# Side-chain swaps in a minibinder against a streptococcal DUF6429 protein

The target was a DUF6429 family protein from a Streptococcus species, and the sequence used may represent one domain of it.

Target sequence: MVKRSAEQAQLDLTLALMYLNRFRERLPKSWGDVKAPYQSWKDYDFDVINQLDEDALIYQSSHRAKYITLTEDGIARAKAILSELEIEDFDF

Starting minibinder, 91 residues: SLTKEEEAEEIAKFMKDALKEYLKNKDDDRYLQIAIFATKFVIAAYKSFKSLTVKQIRSIYREVLSAVEKEGLSDEEIVELFKKKLKEALQ

The two are predicted to dock like this:
Amino acid sequence: MVKRSAEQAQLDLTLALMYLNRFRERLPKSWGDVKAPYQSWKDYDFDVINQLDEDALIYQSSHRAKYITLTEDGIARAKAILSELEIEDFDF
Amino acid sequence: SLTKEEEAEEIAKFMKDALKEYLKNKDDDRYLQIAIFATKFVIAAYKSFKSLTVKQIRSIYREVLSAVEKEGLSDEEIVELFKKKLKEALQ
Repeated sequence: MVKRSAEQAQLDLTLALMYLNRFRERLPKSWGDVKAPYQSWKDYDFDVINQLDEDALIYQSSHRAKYITLTEDGIARAKAILSELEIEDFDF
Repeated sequence: SLTKEEEAEEIAKFMKDALKEYLKNKDDDRYLQIAIFATKFVIAAYKSFKSLTVKQIRSIYREVLSAVEKEGLSDEEIVELFKKKLKEALQ
């Protein structure tokens, strides 16, 4: 098993935490069956947020945004991290 | 089957509705992110536009927002501007 660096661990654990704390907003009924993306609070180190965004694991609308949106790749990686840590994944 | 122009019209109408929802809540950036990603979900059903990326969709929203802030566009003008930007993004 290859050990990850502390820097990579910070990125991975932050992403996993964002996923565990994810939420979906209720959308207007007039939008039909459109699904809201999963979002999470942007309450972490700016360097970590910016790197996750650059890696396309999350999306931030601006550097001043209060929230991030999890991308499909971000969700997949977060689930892989949870599985590696033997943490049960939950659907809310 | 819809033409490219008909697809652009349908997508632009959705984008206008999502933009207006964001404008009701403009201190809350989650609604801009919702607009962008909901549009990505919607576009998947439209063969002419399904290749548009999140970055392209964000750029389109940013450009139309800028125009609305400068000029105060009607709903019809917003739809026409979205249609224009959608087609330009494919070129």

The site on the target combined a mostly looped stretch from Phe23 to Pro37, including helical Trp31, with strands bearing Gln39, Tyr59, Tyr67 and Thr69 and the loop around Ser61. The binder approached it with three helices, chiefly the second.

All structures and binding effects here came from computation rather than measurement. Each mutant was built on and compared with the baseline, the best design up to that point. Swaps always refer to the binder.

## N25K and A45R

N25K with A45R increased predicted affinity and became the baseline. In helix 2, Ala45 had made no lasting contact, whereas the longer, positive Arg45 formed a salt bridge with target Asp33. Position 25 stayed off the interface, and binder Asp29 traded a hydrogen bond to the target's Lys66 backbone for one to Ser61. The salt bridge was a plausible contributor, though neither swap was tested alone.

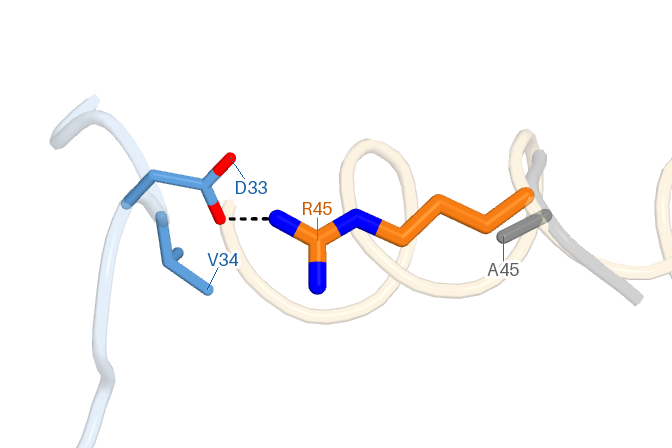
A45R beside target Asp33 and Val34, with the old side chain in gray, the new one in orange and target residues in blue. The close-ups each come from a single predicted structure, whose polar contacts are dashed; some don't hold up in repeat predictions, and the text doesn't count them.

## F41R and R62K

The F41R/R62K mutant scored below the baseline. Phe41 had rested against target Val34 and Lys35. Arginine instead hydrogen-bonded to the Lys35 and Ala36 backbone, but brought its positive charge near target Arg24. In helix 3, Lys62 lost the arginine's hydrogen bond to the target's Ser61 backbone. Charge repulsion, lost nonpolar contact or the missing bond could each have been responsible.

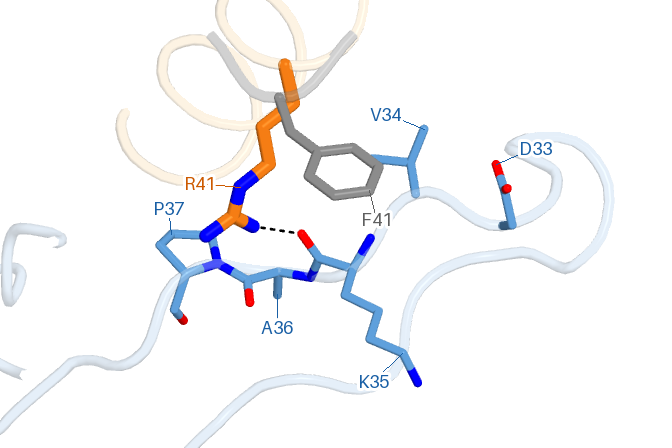
F41R beside target residues Asp33 to Pro37.

## A38I

A38I made the design far less likely to bind, by the model. Ala38, in helix 2, had only grazed target Trp31 and Val34, and with isoleucine no reliable complex was predicted. The alanine probably occupied a space too tight for a branched side chain.

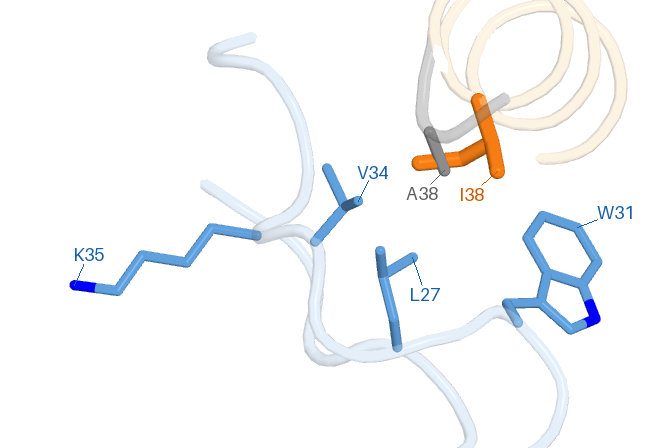
A38I among target Leu27, Trp31, Val34 and Lys35.

## Y31D and F41W

Predicted affinity was essentially unchanged by Y31D with F41W, and the baseline stood. Binder Tyr31 had touched and hydrogen-bonded to target Glu25, while aspartate placed a like charge beside it. Trp41 kept the contacts with target Val34 and Lys35 and extended to Asp33. The broader ring may have offset the repulsion, or both effects may have been small.

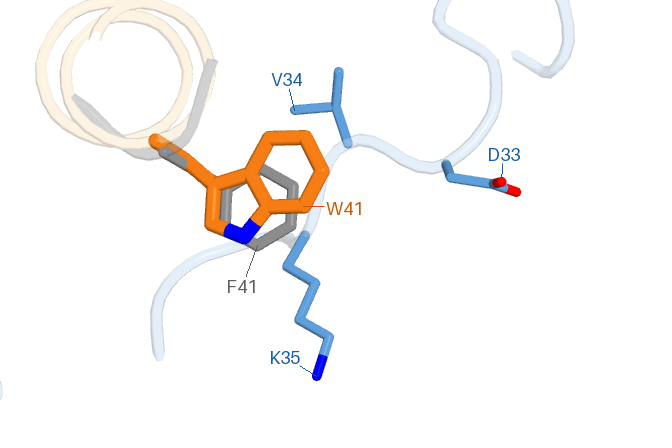
F41W beside target Asp33, Val34 and Lys35.

## A38N and R62K

Combining A38N with R62K sharply decreased predicted affinity. No dependable pose remained to show what replaced the light contacts of Ala38 or the hydrogen bond of Arg62. Because an earlier mutant had docked with Lys62, suspicion fell on Asn38, which like isoleucine was larger than alanine.

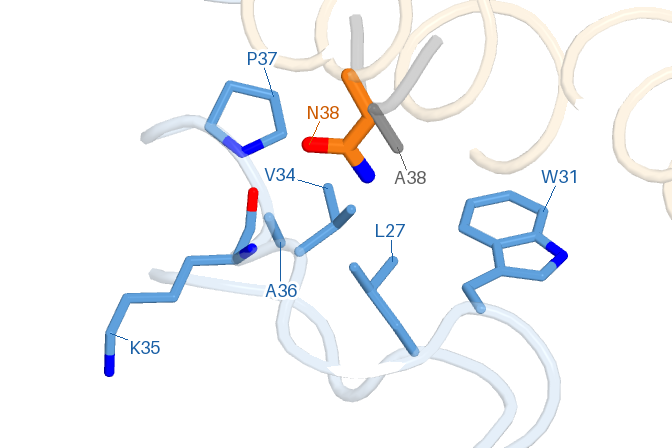
A38N among target Leu27, Trp31 and Val34 to Pro37.

## D29N and F37A

With D29N and F37A, the design scored below the baseline. Asp29 had hydrogen-bonded to target Ser61 and touched Ala65, but asparagine only brushed them. The Phe37 ring had spanned target Pro37, Tyr59 and Thr69. Alanine kept the Pro37 contact and made a backbone hydrogen bond to Tyr59, while binder Arg58 lost its hold on that tyrosine. Removing the ring likely left this patch underfilled, although D29N may have shared the cost.

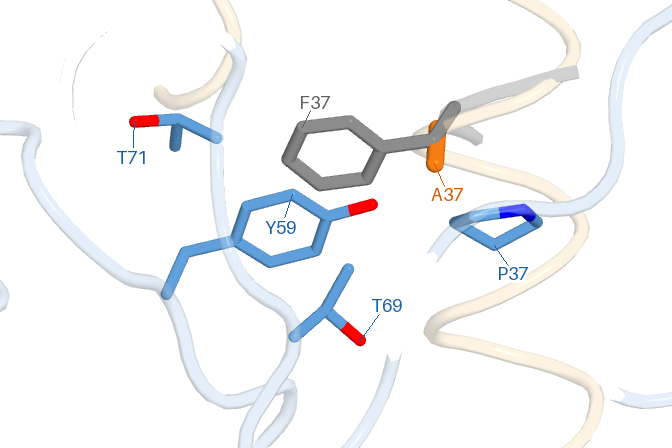
F37A facing target Pro37, Tyr59, Thr69 and Thr71.

## A18L and R45M

The A18L/R45M mutant was much less likely to bind, by the model, and yielded no trustworthy complex. Ala18, in helix 1, had lain directly against target Trp31, where leucine may not have fitted. Uncharged methionine also could not replace the salt bridge from Arg45 to target Asp33.

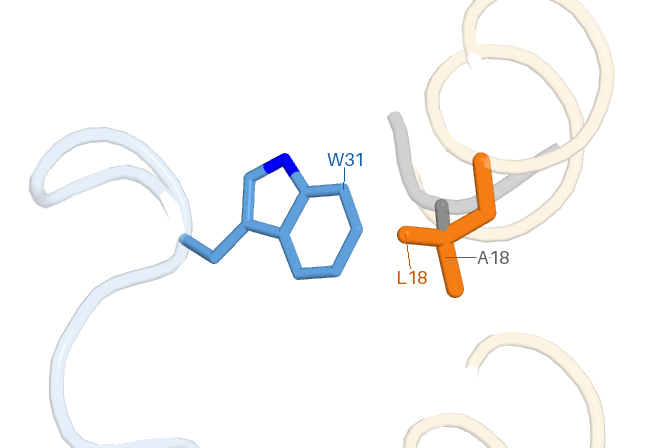
A18L beside target Trp31.

## R58D

R58D alone increased predicted affinity and was carried forward. In helix 3, aspartate contacted and hydrogen-bonded to target Tyr59, as arginine had, but gave up a bond to the Ser61 backbone. A short carboxylate may suit the tyrosine hydroxyl with less loss of flexibility, but the contacts themselves did not explain the gain.

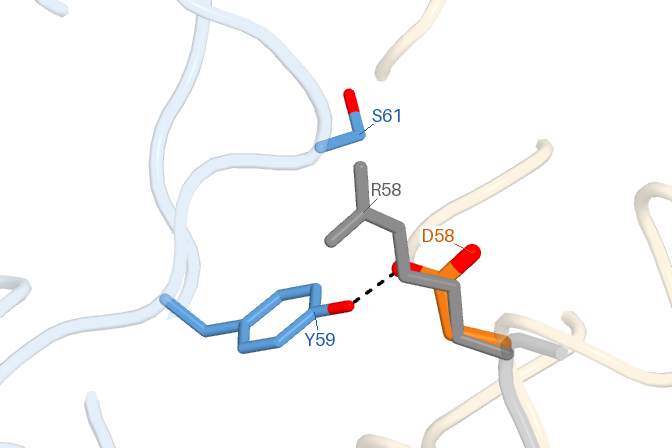
R58D beside target Tyr59 and Ser61.

## E21D and K26G

E21D with K26G scored level with the baseline and was not kept. In helix 1, the shorter Asp21 still reached target Trp31 but no longer Pro28, suggesting that the proline contact mattered little. Position 26, in a binder loop, had no persistent target contact with either residue.

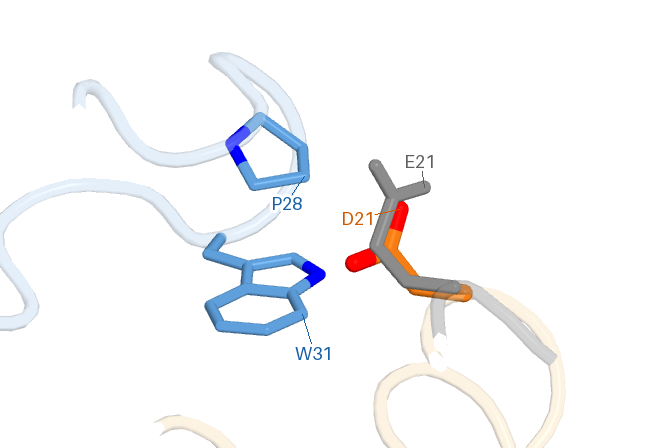
E21D beside target Pro28 and Trp31.

## Q33H and V42W

Predicted affinity decreased steeply with Q33H and V42W. Binder Gln33 had hydrogen-bonded to target Ser61 and Thr69 and to the backbone of Tyr67 and Thr69. Histidine retained bonds to Ser61 and Thr69, but lost those strand backbone bonds and lay toward Tyr59 and Gln60. Trp42 pressed on target Val34, which valine had only skimmed. The rigid imidazole probably could not reproduce the amide's network, though the added bulk at 42 may also have hurt.

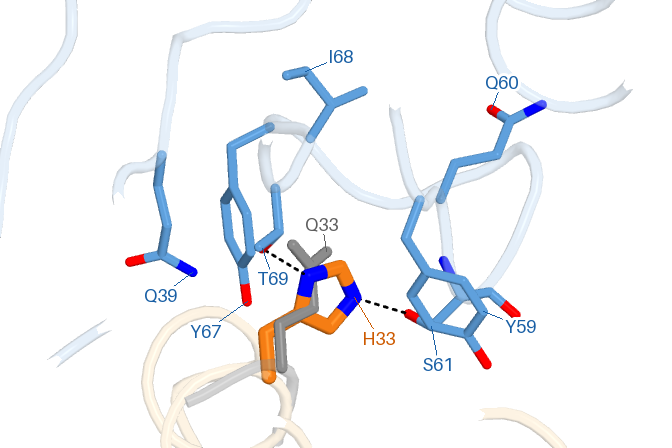
Q33H among target Gln39, Tyr59 to Ser61 and Tyr67 to Thr69.

## A18S

A18S left predicted affinity about the same, so alanine stayed. Serine met target Trp31 just as alanine had. Together with the leucine mutant, this suggested that small size mattered more here than polarity.

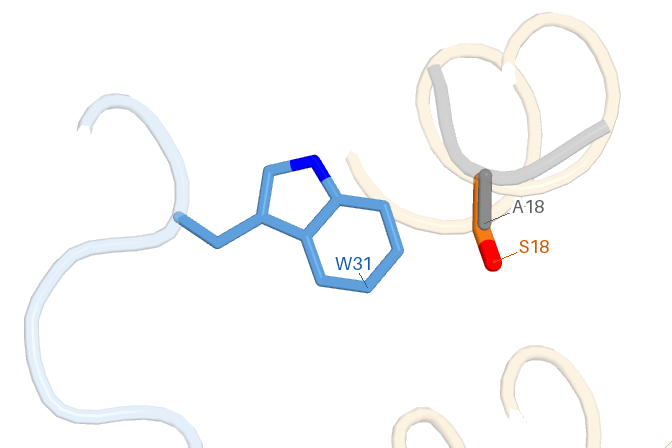
A18S beside target Trp31.

## D17K and L32F

The D17K/L32F mutant scored above the baseline and replaced it. Asp17, in helix 1, had scarcely reached target Trp31, whereas lysine laid its long chain against the ring and hydrogen-bonded to the Ser30 backbone. In helix 2, Phe32 firmed up leucine's marginal contact with target Ser61. Binder Ala38 also settled against Trp31. Either swap could have helped by extending the interface.

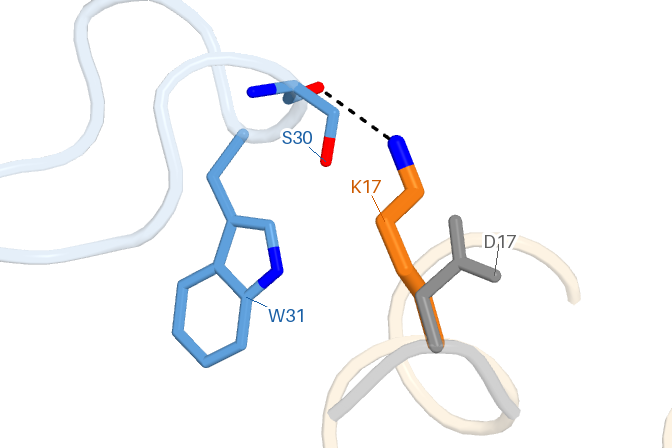
D17K beside target Ser30 and Trp31.

## Y31W and F41Q

Y31W with F41Q made binding more likely, by the model, and both swaps were retained. Binder Tyr31 had engaged only target Glu25. Tryptophan gave up that hydrogen bond but spread across Glu25, Leu27, Pro28 and the target's own Trp31, a largely nonpolar surface suited to an indole. Gln41 lost phenylalanine's contact with target Val34, but stayed against Lys35 and hydrogen-bonded to its backbone without the charge arginine had brought. The two contributions could not be separated.

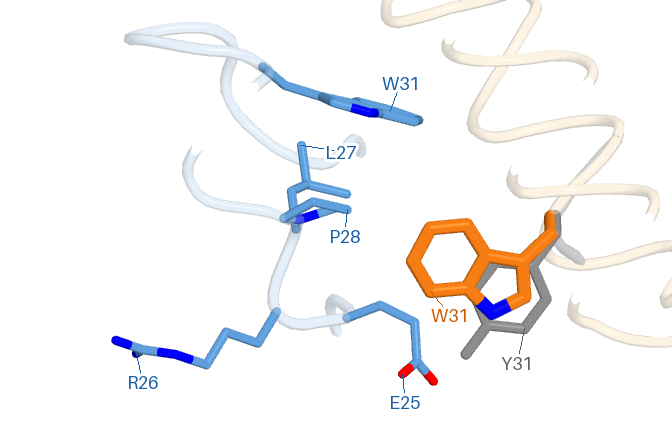
Y31W beside target Glu25 to Pro28 and Trp31.

## R45Q

R45Q scored on a par with the baseline, which kept its arginine. Glutamine lost the salt bridge to target Asp33 and made no stable contact in its place. The bridge therefore seemed dispensable in this background, pointing to Leu18 as the likelier problem in A18L/R45M.

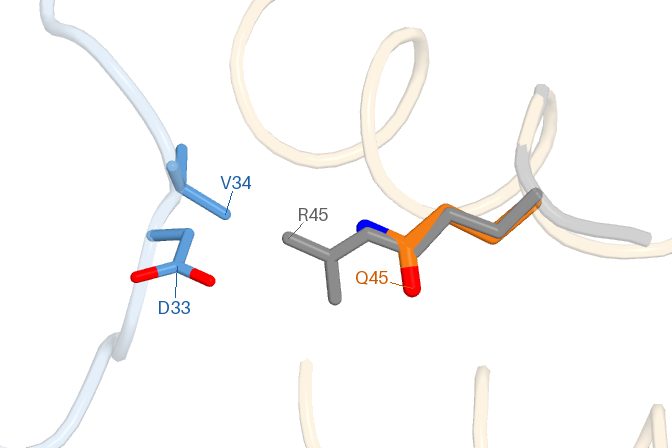
R45Q near target Asp33 and Val34.

## E21V and R30Q

Predicted affinity barely moved with E21V and R30Q, and neither was adopted. Val21, like aspartate, kept the contact with target Trp31 but not Pro28. Arg30 had formed a salt bridge with target Glu25 and touched Phe23, Gln39 and Tyr67. Glutamine hydrogen-bonded to Glu25 and Gln39 and stayed against Tyr67, so a neutral polar side chain apparently sufficed.

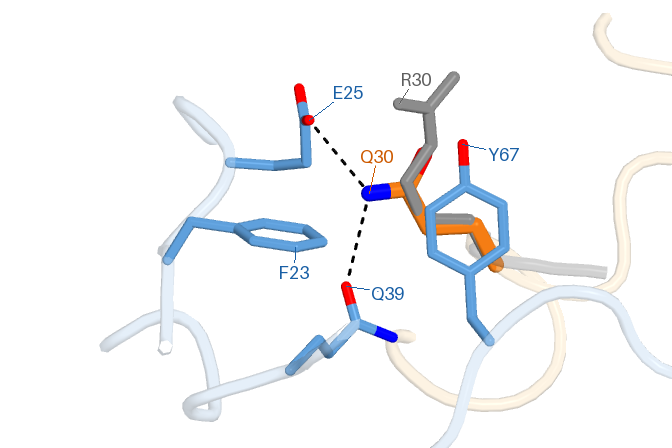
R30Q among target Phe23, Glu25, Gln39 and Tyr67.

## F32W and A38F

The F32W/A38F mutant scored far below the baseline. Trp32 touched target Ser61 as phenylalanine had. Phe38 went beyond alanine's contact with target Trp31 to reach Leu27, Val34, Ala36 and Pro37, but binder Phe14, Lys17 and Gln41 each lost an interaction. As with other enlargements at 38, crowding was the likely cause, with the ring displacing the target loop.

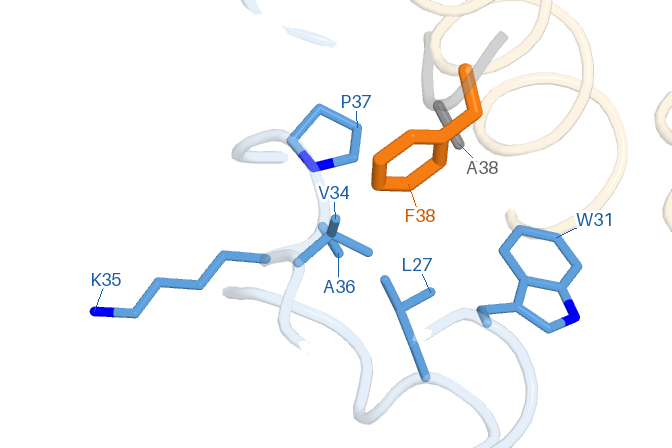
A38F among target Leu27, Trp31 and Val34 to Pro37.

## F37W

F37W had no appreciable effect on predicted affinity and was set aside. Tryptophan covered the same target residues as phenylalanine: Pro37, Tyr59, Thr69 and Thr71. The patch evidently accepted either aromatic ring without rewarding the larger one.

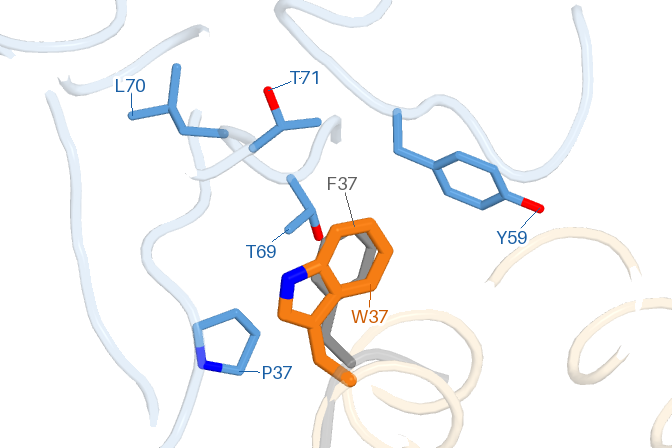
F37W facing target Pro37, Tyr59 and Thr69 to Thr71.

## W31M and I36W

W31M with I36W caused a large decrease in predicted affinity. Methionine only grazed target Glu25 and Trp31, abandoning the indole's broad coverage. Trp36 contacted target Tyr59 and Ser61, where isoleucine had hardly reached Tyr59, but binder Phe32 and Asp58 lost their snug fit against those residues. Both lost coverage and crowding may have contributed.

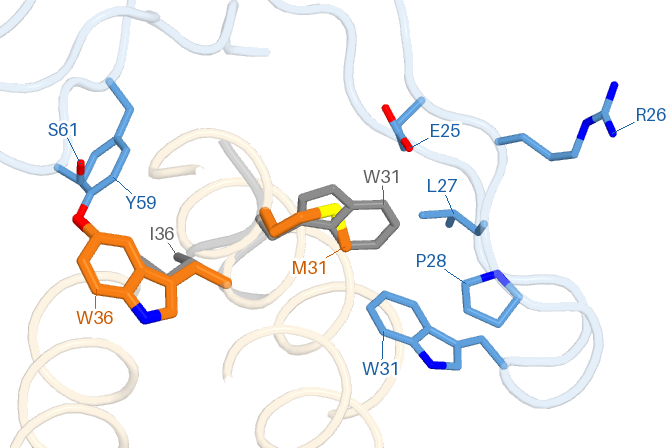
W31M and I36W with target Glu25 to Pro28, Trp31, Tyr59 and Ser61.

## I36Y and K55V

The I36Y/K55V mutant was less likely to bind, by the model, and the baseline was retained. Tyr36 moved into closer contact with target Tyr59 than isoleucine, while Val55 lost lysine's faint contact there. Binder Asp58 again ceased to nestle against Tyr59, suggesting that large rings at 36 competed with it, though K55V could not be excluded.

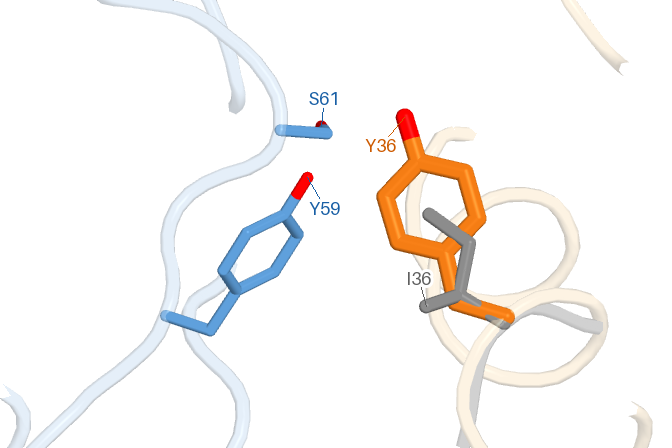
I36Y beside target Tyr59 and Ser61.

## The final design

The best design was the Y31W/F41Q mutant, which carried D17K, N25K, Y31W, L32F, F41Q, A45R and R58D relative to the start. It scored far above the starting design, and its interface was predicted with confidence.

Final sequence: SLTKEEEAEEIAKFMKKALKEYLKKKDDDRWFQIAIFATKQVIARYKSFKSLTVKQIDSIYREVLSAVEKEGLSDEEIVELFKKKLKEALQ

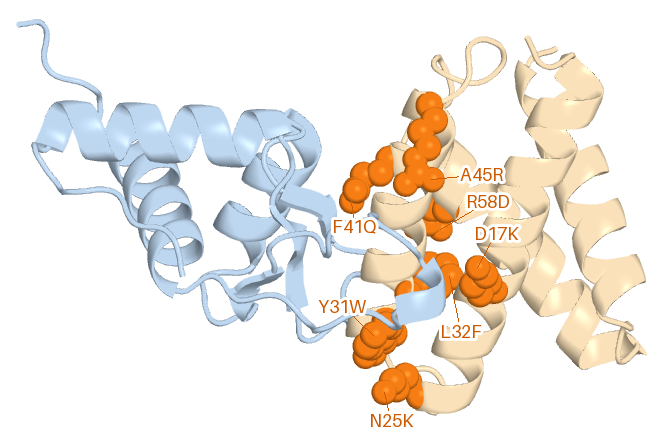
The final complex, with the target in pale blue, the binder in pale orange and side chains that differ from the start as orange spheres.

## What the target wanted from a binder

The predictions favored an interface centered on binder helix 2. Gln33 supplied an amide for hydrogen bonds to target Ser61 and the Tyr67 to Thr69 strand, and an aromatic ring at 37 covered target Pro37 and Tyr59. Tryptophan at 31 spanned target Glu25, Leu27, Pro28 and Trp31, while helix 1 flanked that target tryptophan with Phe14, Lys17 and a small residue at 18. In helix 3, aspartate was preferred to arginine at 58, beside target Tyr59. Phe32 and Gln41 were also favored, although they, like Lys17 and Trp31, were introduced only in pairs. Binder positions 21, 30 and 45 tolerated substitution.

The clearest thing to avoid was anything larger than alanine at binder position 38. Paired swaps also cautioned against leucine at 18, histidine at 33, alanine at 37, methionine at 31, large rings at 36 or 42, and a positive charge at 41 near target Arg24.